Editing a nanobody against RteC

The starting design is a 117-residue nanobody with no reliably predicted position on its target, the RteC protein from Bacteroidales. Every structure and binding outcome described here is computed, and none has been measured.

The target sequence is: MNRYGDTYPLKPHAYKRCWTGAVVELVELIYALHEMKRIDNGEIAMNELAGFFGELFGIRLDARNLYDAYTDIKRRKGDSRTYFLDKLRERLNLRMQRDDEKERERRR

The starting nanobody is: QVQLVESGGGLVQAGDSLRLSCAASGRDFFELEMGWFRQAPGKERERVASISGYGLFIDYADSVKGRFTISRDNAKRTLYLQMNTLKPEDTAVYYCAALDMDDNLYWGQGTQVTVSS

The two are predicted to dock like this:
Amino acid sequence: MNRYGDTYPLKPHAYKRCWTGAVVELVELIYALHEMKRIDNGEIAMNELAGFFGELFGIRLDARNLYDAYTDIKRRKGDSRTYFLDKLRERLNLRMQRDDEKERERRR
Amino acid sequence: QVQLVESGGGLVQAGDSLRLSCAASGRDFFELEMGWFRQAPGKERERVASISGYGLFIDYADSVKGRFTISRDNAKRTLYLQMNTLKPEDTAVYYCAALDMDDNLYWGQGTQVTVSS
């Protein structure tokens, strides 16, 4: 009997994406997405949204560990409470700056 | 603990459609990976379709691809199997199954589907 086989309702899916950063960073992102209300017209519950991301990345994100991670985010000292979102913004802007420089080099 | 109750089986003719339902009670429905199995007389139980807790991953047995559709309504705590273009070889007892996050496996009592030629 293989470990994913004949006695279980699911097969392992062929592709599994891995979150390689800290789980608290993912939780910060998920909370920000939930506040934007762009998923299901803002009607999706926070724990449902987090469960969806957890399923995508093979990480358990239940109500308890979401609360614990959110509490850690709020209690950050020496950093921005939203340091990961701040970094996301910075990294995207840097990408656009590099793309702009490449375009200018092509016109020379 | 999780309890599963199937419904919607019956006697139909080849080419007809049926929709099976499985009501789940107990712990959080979102945490359950679920599926449908079937067992014809004298045969081993076989997986028909499966769906992950939040619906991101769905799988079908080759014999039912394109004819059957698994879905779940997490607000109603219900799993569905829409069976179209039924064939006599689909005749079986259909079982709802659920796997929780601790790898405990739960089965319903089954619902009979009979497809006459």

Residues are numbered sequentially along each chain, not by an antibody scheme. Each mutant is made from, and compared with, the best design so far, called the parent.

The first mutant, Tyr54Ile, replaces an aromatic side chain with a branched aliphatic one in CDR2, the second of the nanobody's three binding loops. Until a parent has a credible pose, its contacts cannot be assigned. Computed binding goes down. The mutant is also unplaced, so the value of a ring here is only a conjecture.

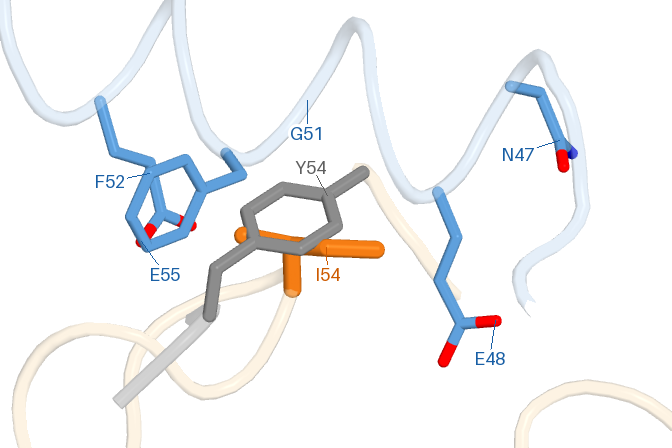
Tyr54Ile is shown with the old side chain in gray, the new one in orange, and target Asn47, Glu48, Gly51, Phe52 and Glu55 in blue. Throughout, dashed lines are the polar contacts of just the one model drawn; a bond that most other predictions lack is treated as absent in the text.

Leu56Lys puts a positive charge at a hydrophobic position in the same loop. The result is a poorer predicted binder, with no dependable contacts to explain why.

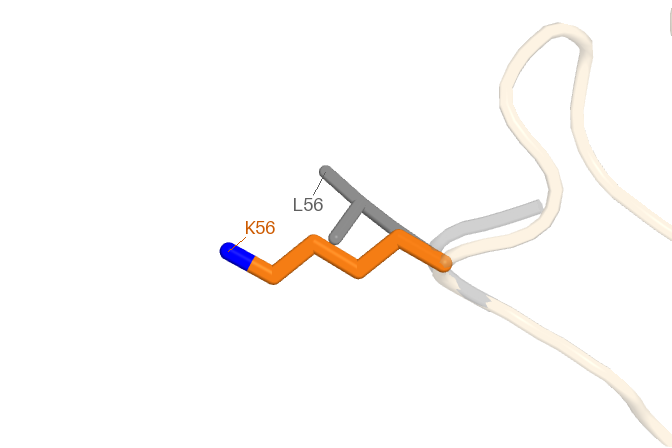
Leu56Lys is shown with the old binder laid onto the new pose and no target residue near enough to draw.

Leu56Thr/Leu105Ile combines a small polar residue in CDR2 with a change of branching in CDR3. The pair is predicted to impair binding. The pose remains uncertain, and neither edit can be blamed alone.

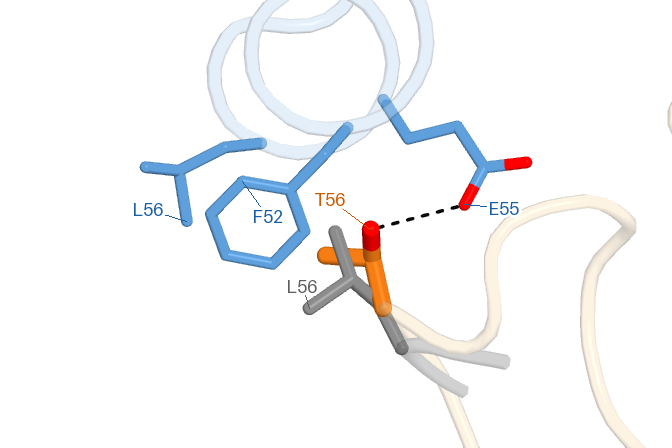
Leu56Thr is shown with target Phe52, Glu55 and Leu56.

Gly55Ser/Leu56Thr pairs that threonine with a serine in place of the flexible glycine next door. Computed binding is about the same, and the nanobody is still unplaced. Losing binder Leu56 thus does not always carry a visible cost.

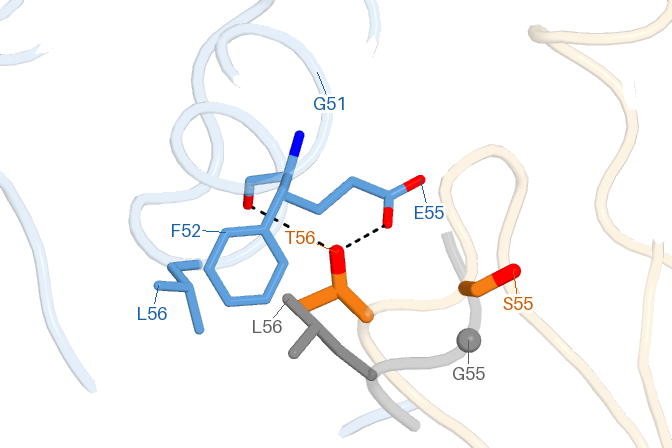
Gly55Ser/Leu56Thr appears with target Gly51, Phe52, Glu55 and Leu56.

Glu33Tyr/Gly53Tyr adds large rings to CDR1 and CDR2. Predicted binding hardly changes, and the extra aromatic surface yields no definite pose.

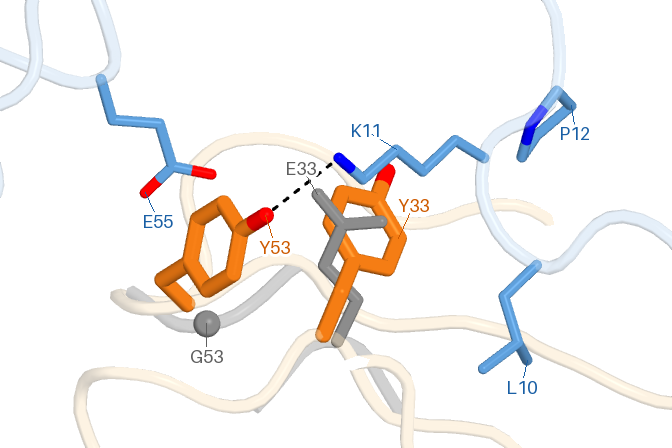
Glu33Tyr/Gly53Tyr is shown with target Leu10, Lys11, Pro12 and Glu55.

Leu56Thr/Phe57Val shrinks two adjacent CDR2 side chains. Computed binding goes down. Lost hydrophobic surface may be the cause, but there is no trustworthy pose to check this against.

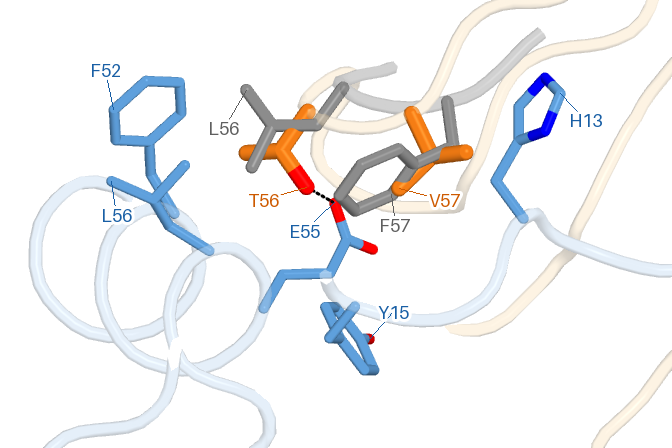
Leu56Thr/Phe57Val appears with target His13, Tyr15, Phe52, Glu55 and Leu56.

Leu56Met/Leu99Ile reshapes one side chain in CDR2 and another in CDR3, keeping both hydrophobic. This mutant is a poorer predicted binder. Its placement is unresolved, and so is the reason.

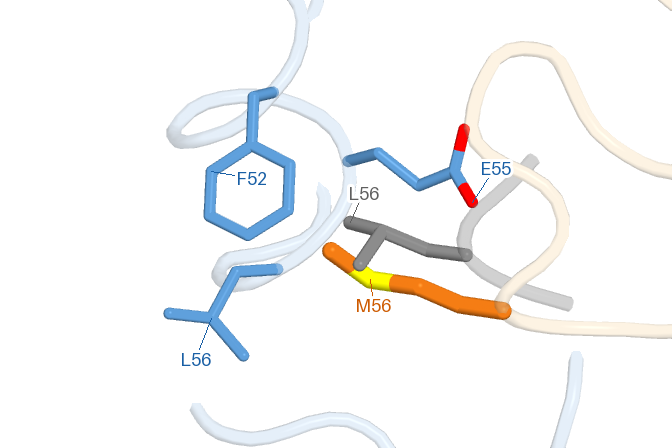
Leu56Met is shown with target Phe52, Glu55 and Leu56.

Glu33Asp shortens an acidic CDR1 side chain by one carbon. Computed binding stays roughly level, and the starting design remains the parent. Asp33 is modelled near target Glu55, where two negative charges would presumably offer no advantage.

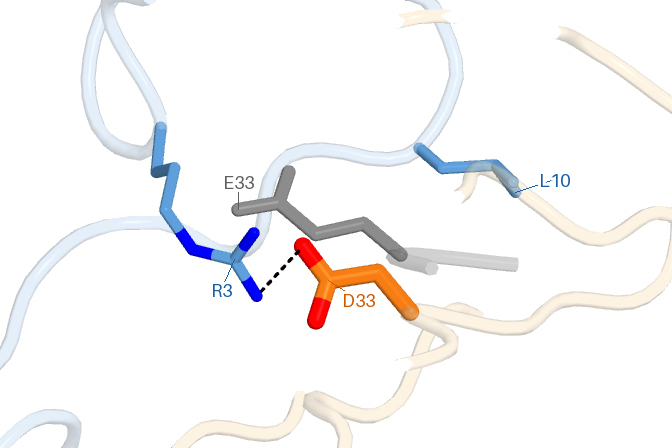
Glu33Asp appears with target Arg3 and Leu10.

Tyr54Phe removes the hydroxyl from the CDR2 tyrosine and keeps its ring. Computed binding goes up, and this mutant becomes the parent. The nanobody now has a defined pose, with Phe54 lying against Glu48, Gly51, Phe52 and Glu55 of a target helix and its backbone hydrogen bonding to Glu55. Because glycine has no side chain, target Gly51 probably leaves a shallow hollow for a flat ring. Tyrosine's hydroxyl may be costly to bury there, while isoleucine lacks the flat face.

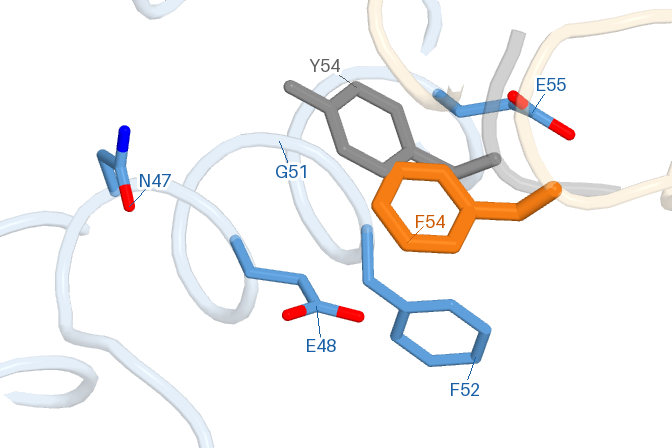
Tyr54Phe is shown with target Asn47, Glu48, Gly51, Phe52 and Glu55.

Phe57Tyr adds a hydroxyl to a CDR2 ring that touches target His13 and Glu55. Predicted binding is essentially unchanged, so the edit is not kept. The pose shifts, and Tyr57 meets target Tyr15 and Glu55 while hydrogen bonding to the backbone of target Glu55 and Leu56. The new bonds may merely compensate for what the rearrangement gives up.

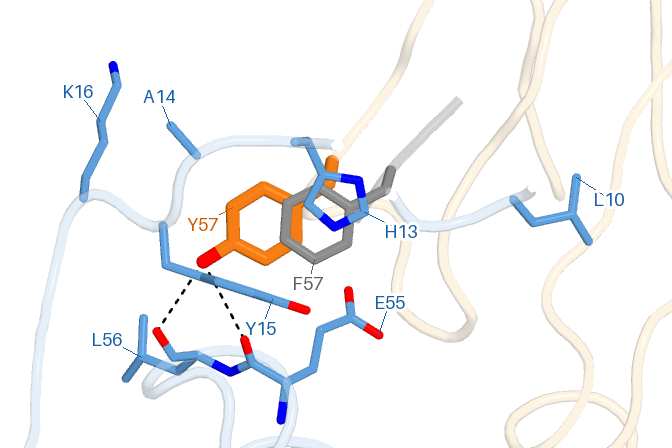
Phe57Tyr appears with target residues including His13, Tyr15, Glu55 and Leu56.

Ala98Arg introduces a long, charged side chain at the base of CDR3, where alanine makes no consistent target contact. Computed binding goes down sharply, and the defined pose is lost. This position probably has little room within the nanobody's own structure.

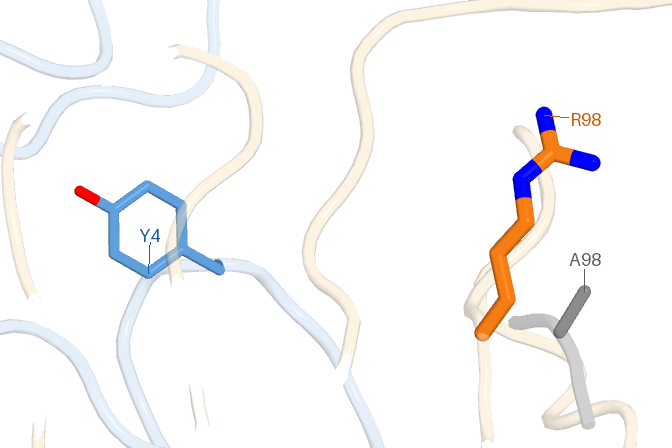
Ala98Arg is shown with target Tyr4.

Met101Leu alters a CDR3 residue that rests against target Arg60 and Asp62 and hydrogen bonds to Arg60 through its backbone. The mutant is about as good a predicted binder as the parent, which is retained. In a shifted pose, Leu101 keeps the backbone bond but loses the packing, suggesting that methionine's side-chain contacts are dispensable.

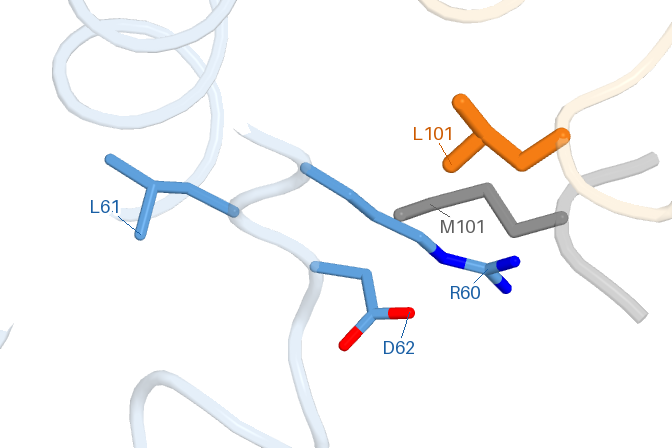
Met101Leu appears with target Arg60, Leu61 and Asp62.

Ala98Val adds two methyl groups to the CDR3 alanine that has no regular target partner. The edit is predicted to impair binding, though less than arginine did, and the placement becomes uncertain. Since valine is uncharged, bulk is the likelier common cause, perhaps through distortion of the loop.

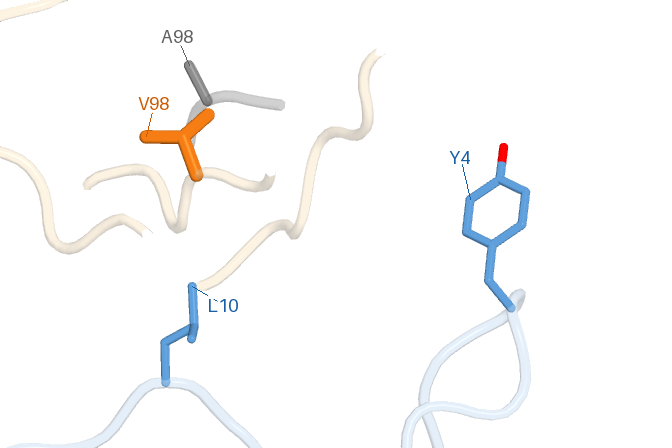
Ala98Val is shown with target Tyr4 and Leu10.

Phe54Pro replaces the ring lying against target Glu48, Gly51, Phe52 and Glu55. The mutant is a far poorer predicted binder and has no settled pose. Proline removes the aromatic face, restricts the backbone and lacks an amide hydrogen, any of which could upset the fit around target Glu55.

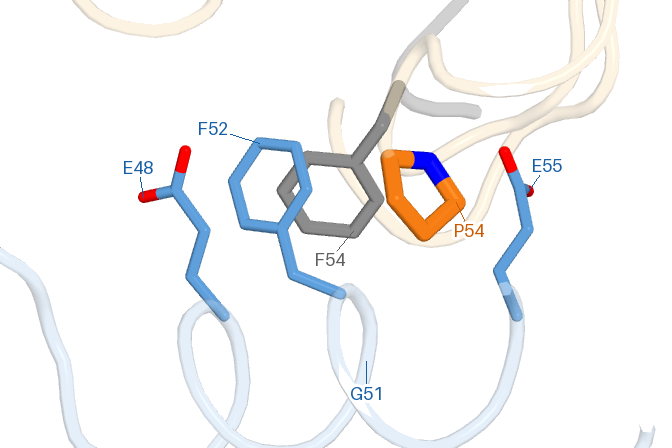
Phe54Pro appears with target Glu48, Gly51, Phe52 and Glu55.

Leu56Glu/Met101Tyr changes two interface residues. Binder Leu56 touches target Phe52, Glu55 and Leu56, with a backbone hydrogen bond to Glu55, while Met101 touches target Arg60 and Asp62. Computed binding goes down steeply, leaving no reliable pose. An acid beside a hydrophobic patch and another acid is a plausible cause, but the bulky tyrosine may also contribute.

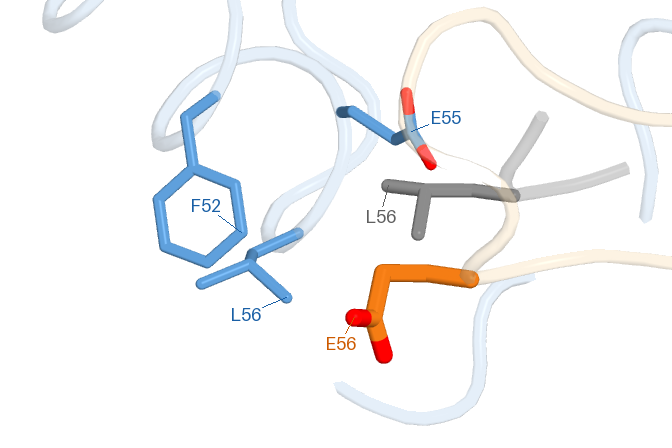
Leu56Glu is shown with target Phe52, Glu55 and Leu56.

Phe54Leu offers the same helix surface around target Gly51 an aliphatic side chain in place of the ring, without proline's backbone constraint. It is predicted to impair binding severely, and the nanobody can no longer be placed. Hydrophobicity alone seems insufficient, which agrees with the isoleucine result.

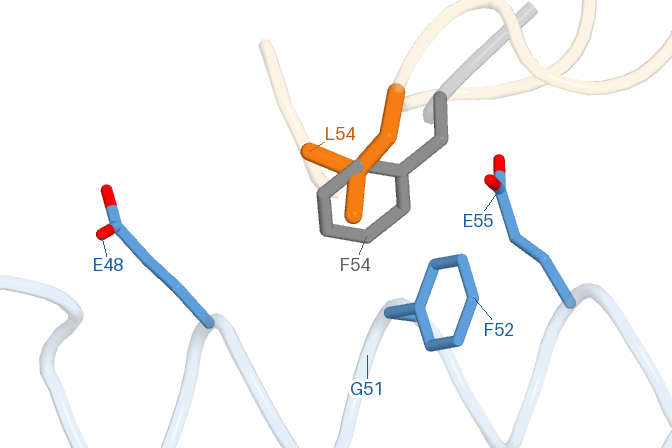
Phe54Leu appears with target Glu48, Gly51, Phe52 and Glu55.

Glu33Phe/Leu99Glu removes an acid from CDR1 and adds one to CDR3. In the parent, Glu33 touches target Pro9 and Leu10, and Leu99 touches target Tyr4. The mutant is a better predicted binder, and both edits are carried forward. The pose shifts so that Phe33 lies along target Leu10, Lys11 and Pro12, while Glu99 contacts Leu10 and Lys11 and hydrogen bonds to the Leu10 backbone.

Elsewhere in the binder, framework Phe37 reaches target Leu10, Asp100 gains a backbone hydrogen bond to target Lys11, and Phe57 trades target His13 for Pro12. The gain probably comes from a fuller grip on this target loop, with rings covering its nonpolar side chains and a polar partner meeting its backbone. Neither edit was tried alone, so the credit cannot be divided.

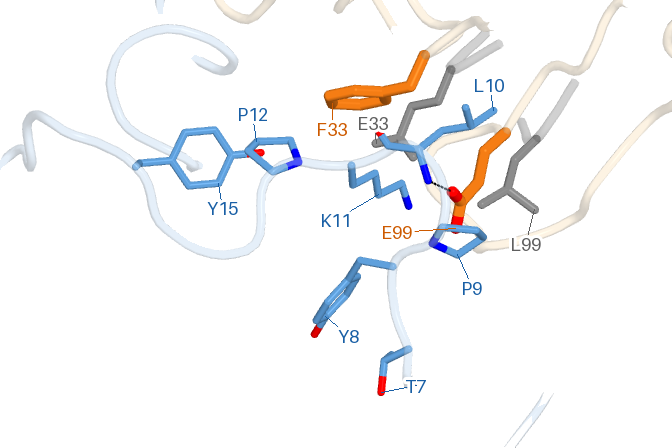
Glu33Phe/Leu99Glu is shown with target residues including Pro9, Leu10, Lys11 and Pro12.

Phe57Tyr is now made in this parent, where Phe57 touches target Pro12, Tyr15 and Glu55. Computed binding goes up, and the edit is kept. Tyr57 preserves those contacts, adds target Lys16 and hydrogen bonds to its backbone. The same edit was neutral earlier, so the altered pose probably lets the hydroxyl find a partner without sacrificing existing packing.

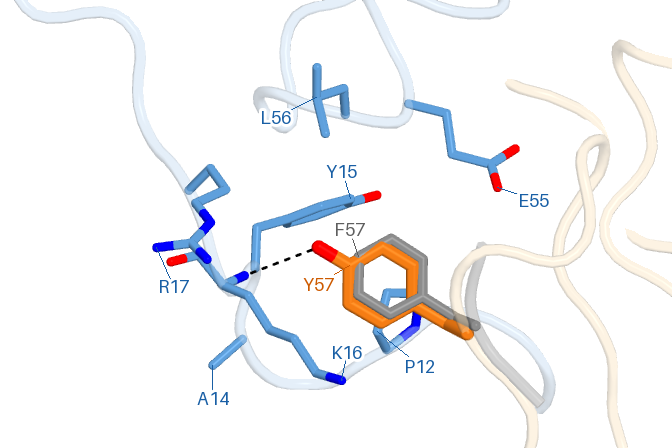
Phe57Tyr appears with target residues including Pro12, Tyr15, Lys16 and Glu55.

The best design overall is therefore Glu33Phe/Tyr54Phe/Phe57Tyr/Leu99Glu. It is a far better predicted binder than the start, although its interface is modelled with only moderate confidence.

Its sequence is: QVQLVESGGGLVQAGDSLRLSCAASGRDFFELFMGWFRQAPGKERERVASISGFGLYIDYADSVKGRFTISRDNAKRTLYLQMNTLKPEDTAVYYCAAEDMDDNLYWGQGTQVTVSS

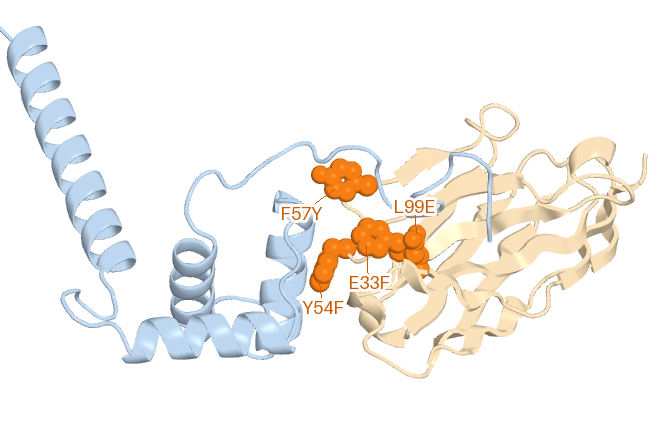
The whole final complex is shown with the target in pale blue, the binder in pale orange, and side chains that differ from the start as orange spheres.

The predictions favor a binder that holds both the target helix around Gly51 to Glu55 and the target loop from Pro9 to Lys16. At the helix, they favor phenylalanine at binder position 54, with Leu56 providing neighboring hydrophobic contact. Target Glu55 is the polar anchor, hydrogen bonded by binder Ser52 and the backbone of positions 53, 54 and 56. At the loop, they favor binder Phe33 and Glu99 as a pair and, with those in place, tyrosine at 57. Binder Asp102 and Asp103 form salt bridges with target Arg60 and Lys11, respectively, though no mutant tests them, and binder position 101 accepts either methionine or leucine.

The predictions disfavor tyrosine, aliphatic residues or proline at binder position 54, and side chains larger than alanine at 98. Charge at binder position 56 also looks best avoided, although that evidence is less direct.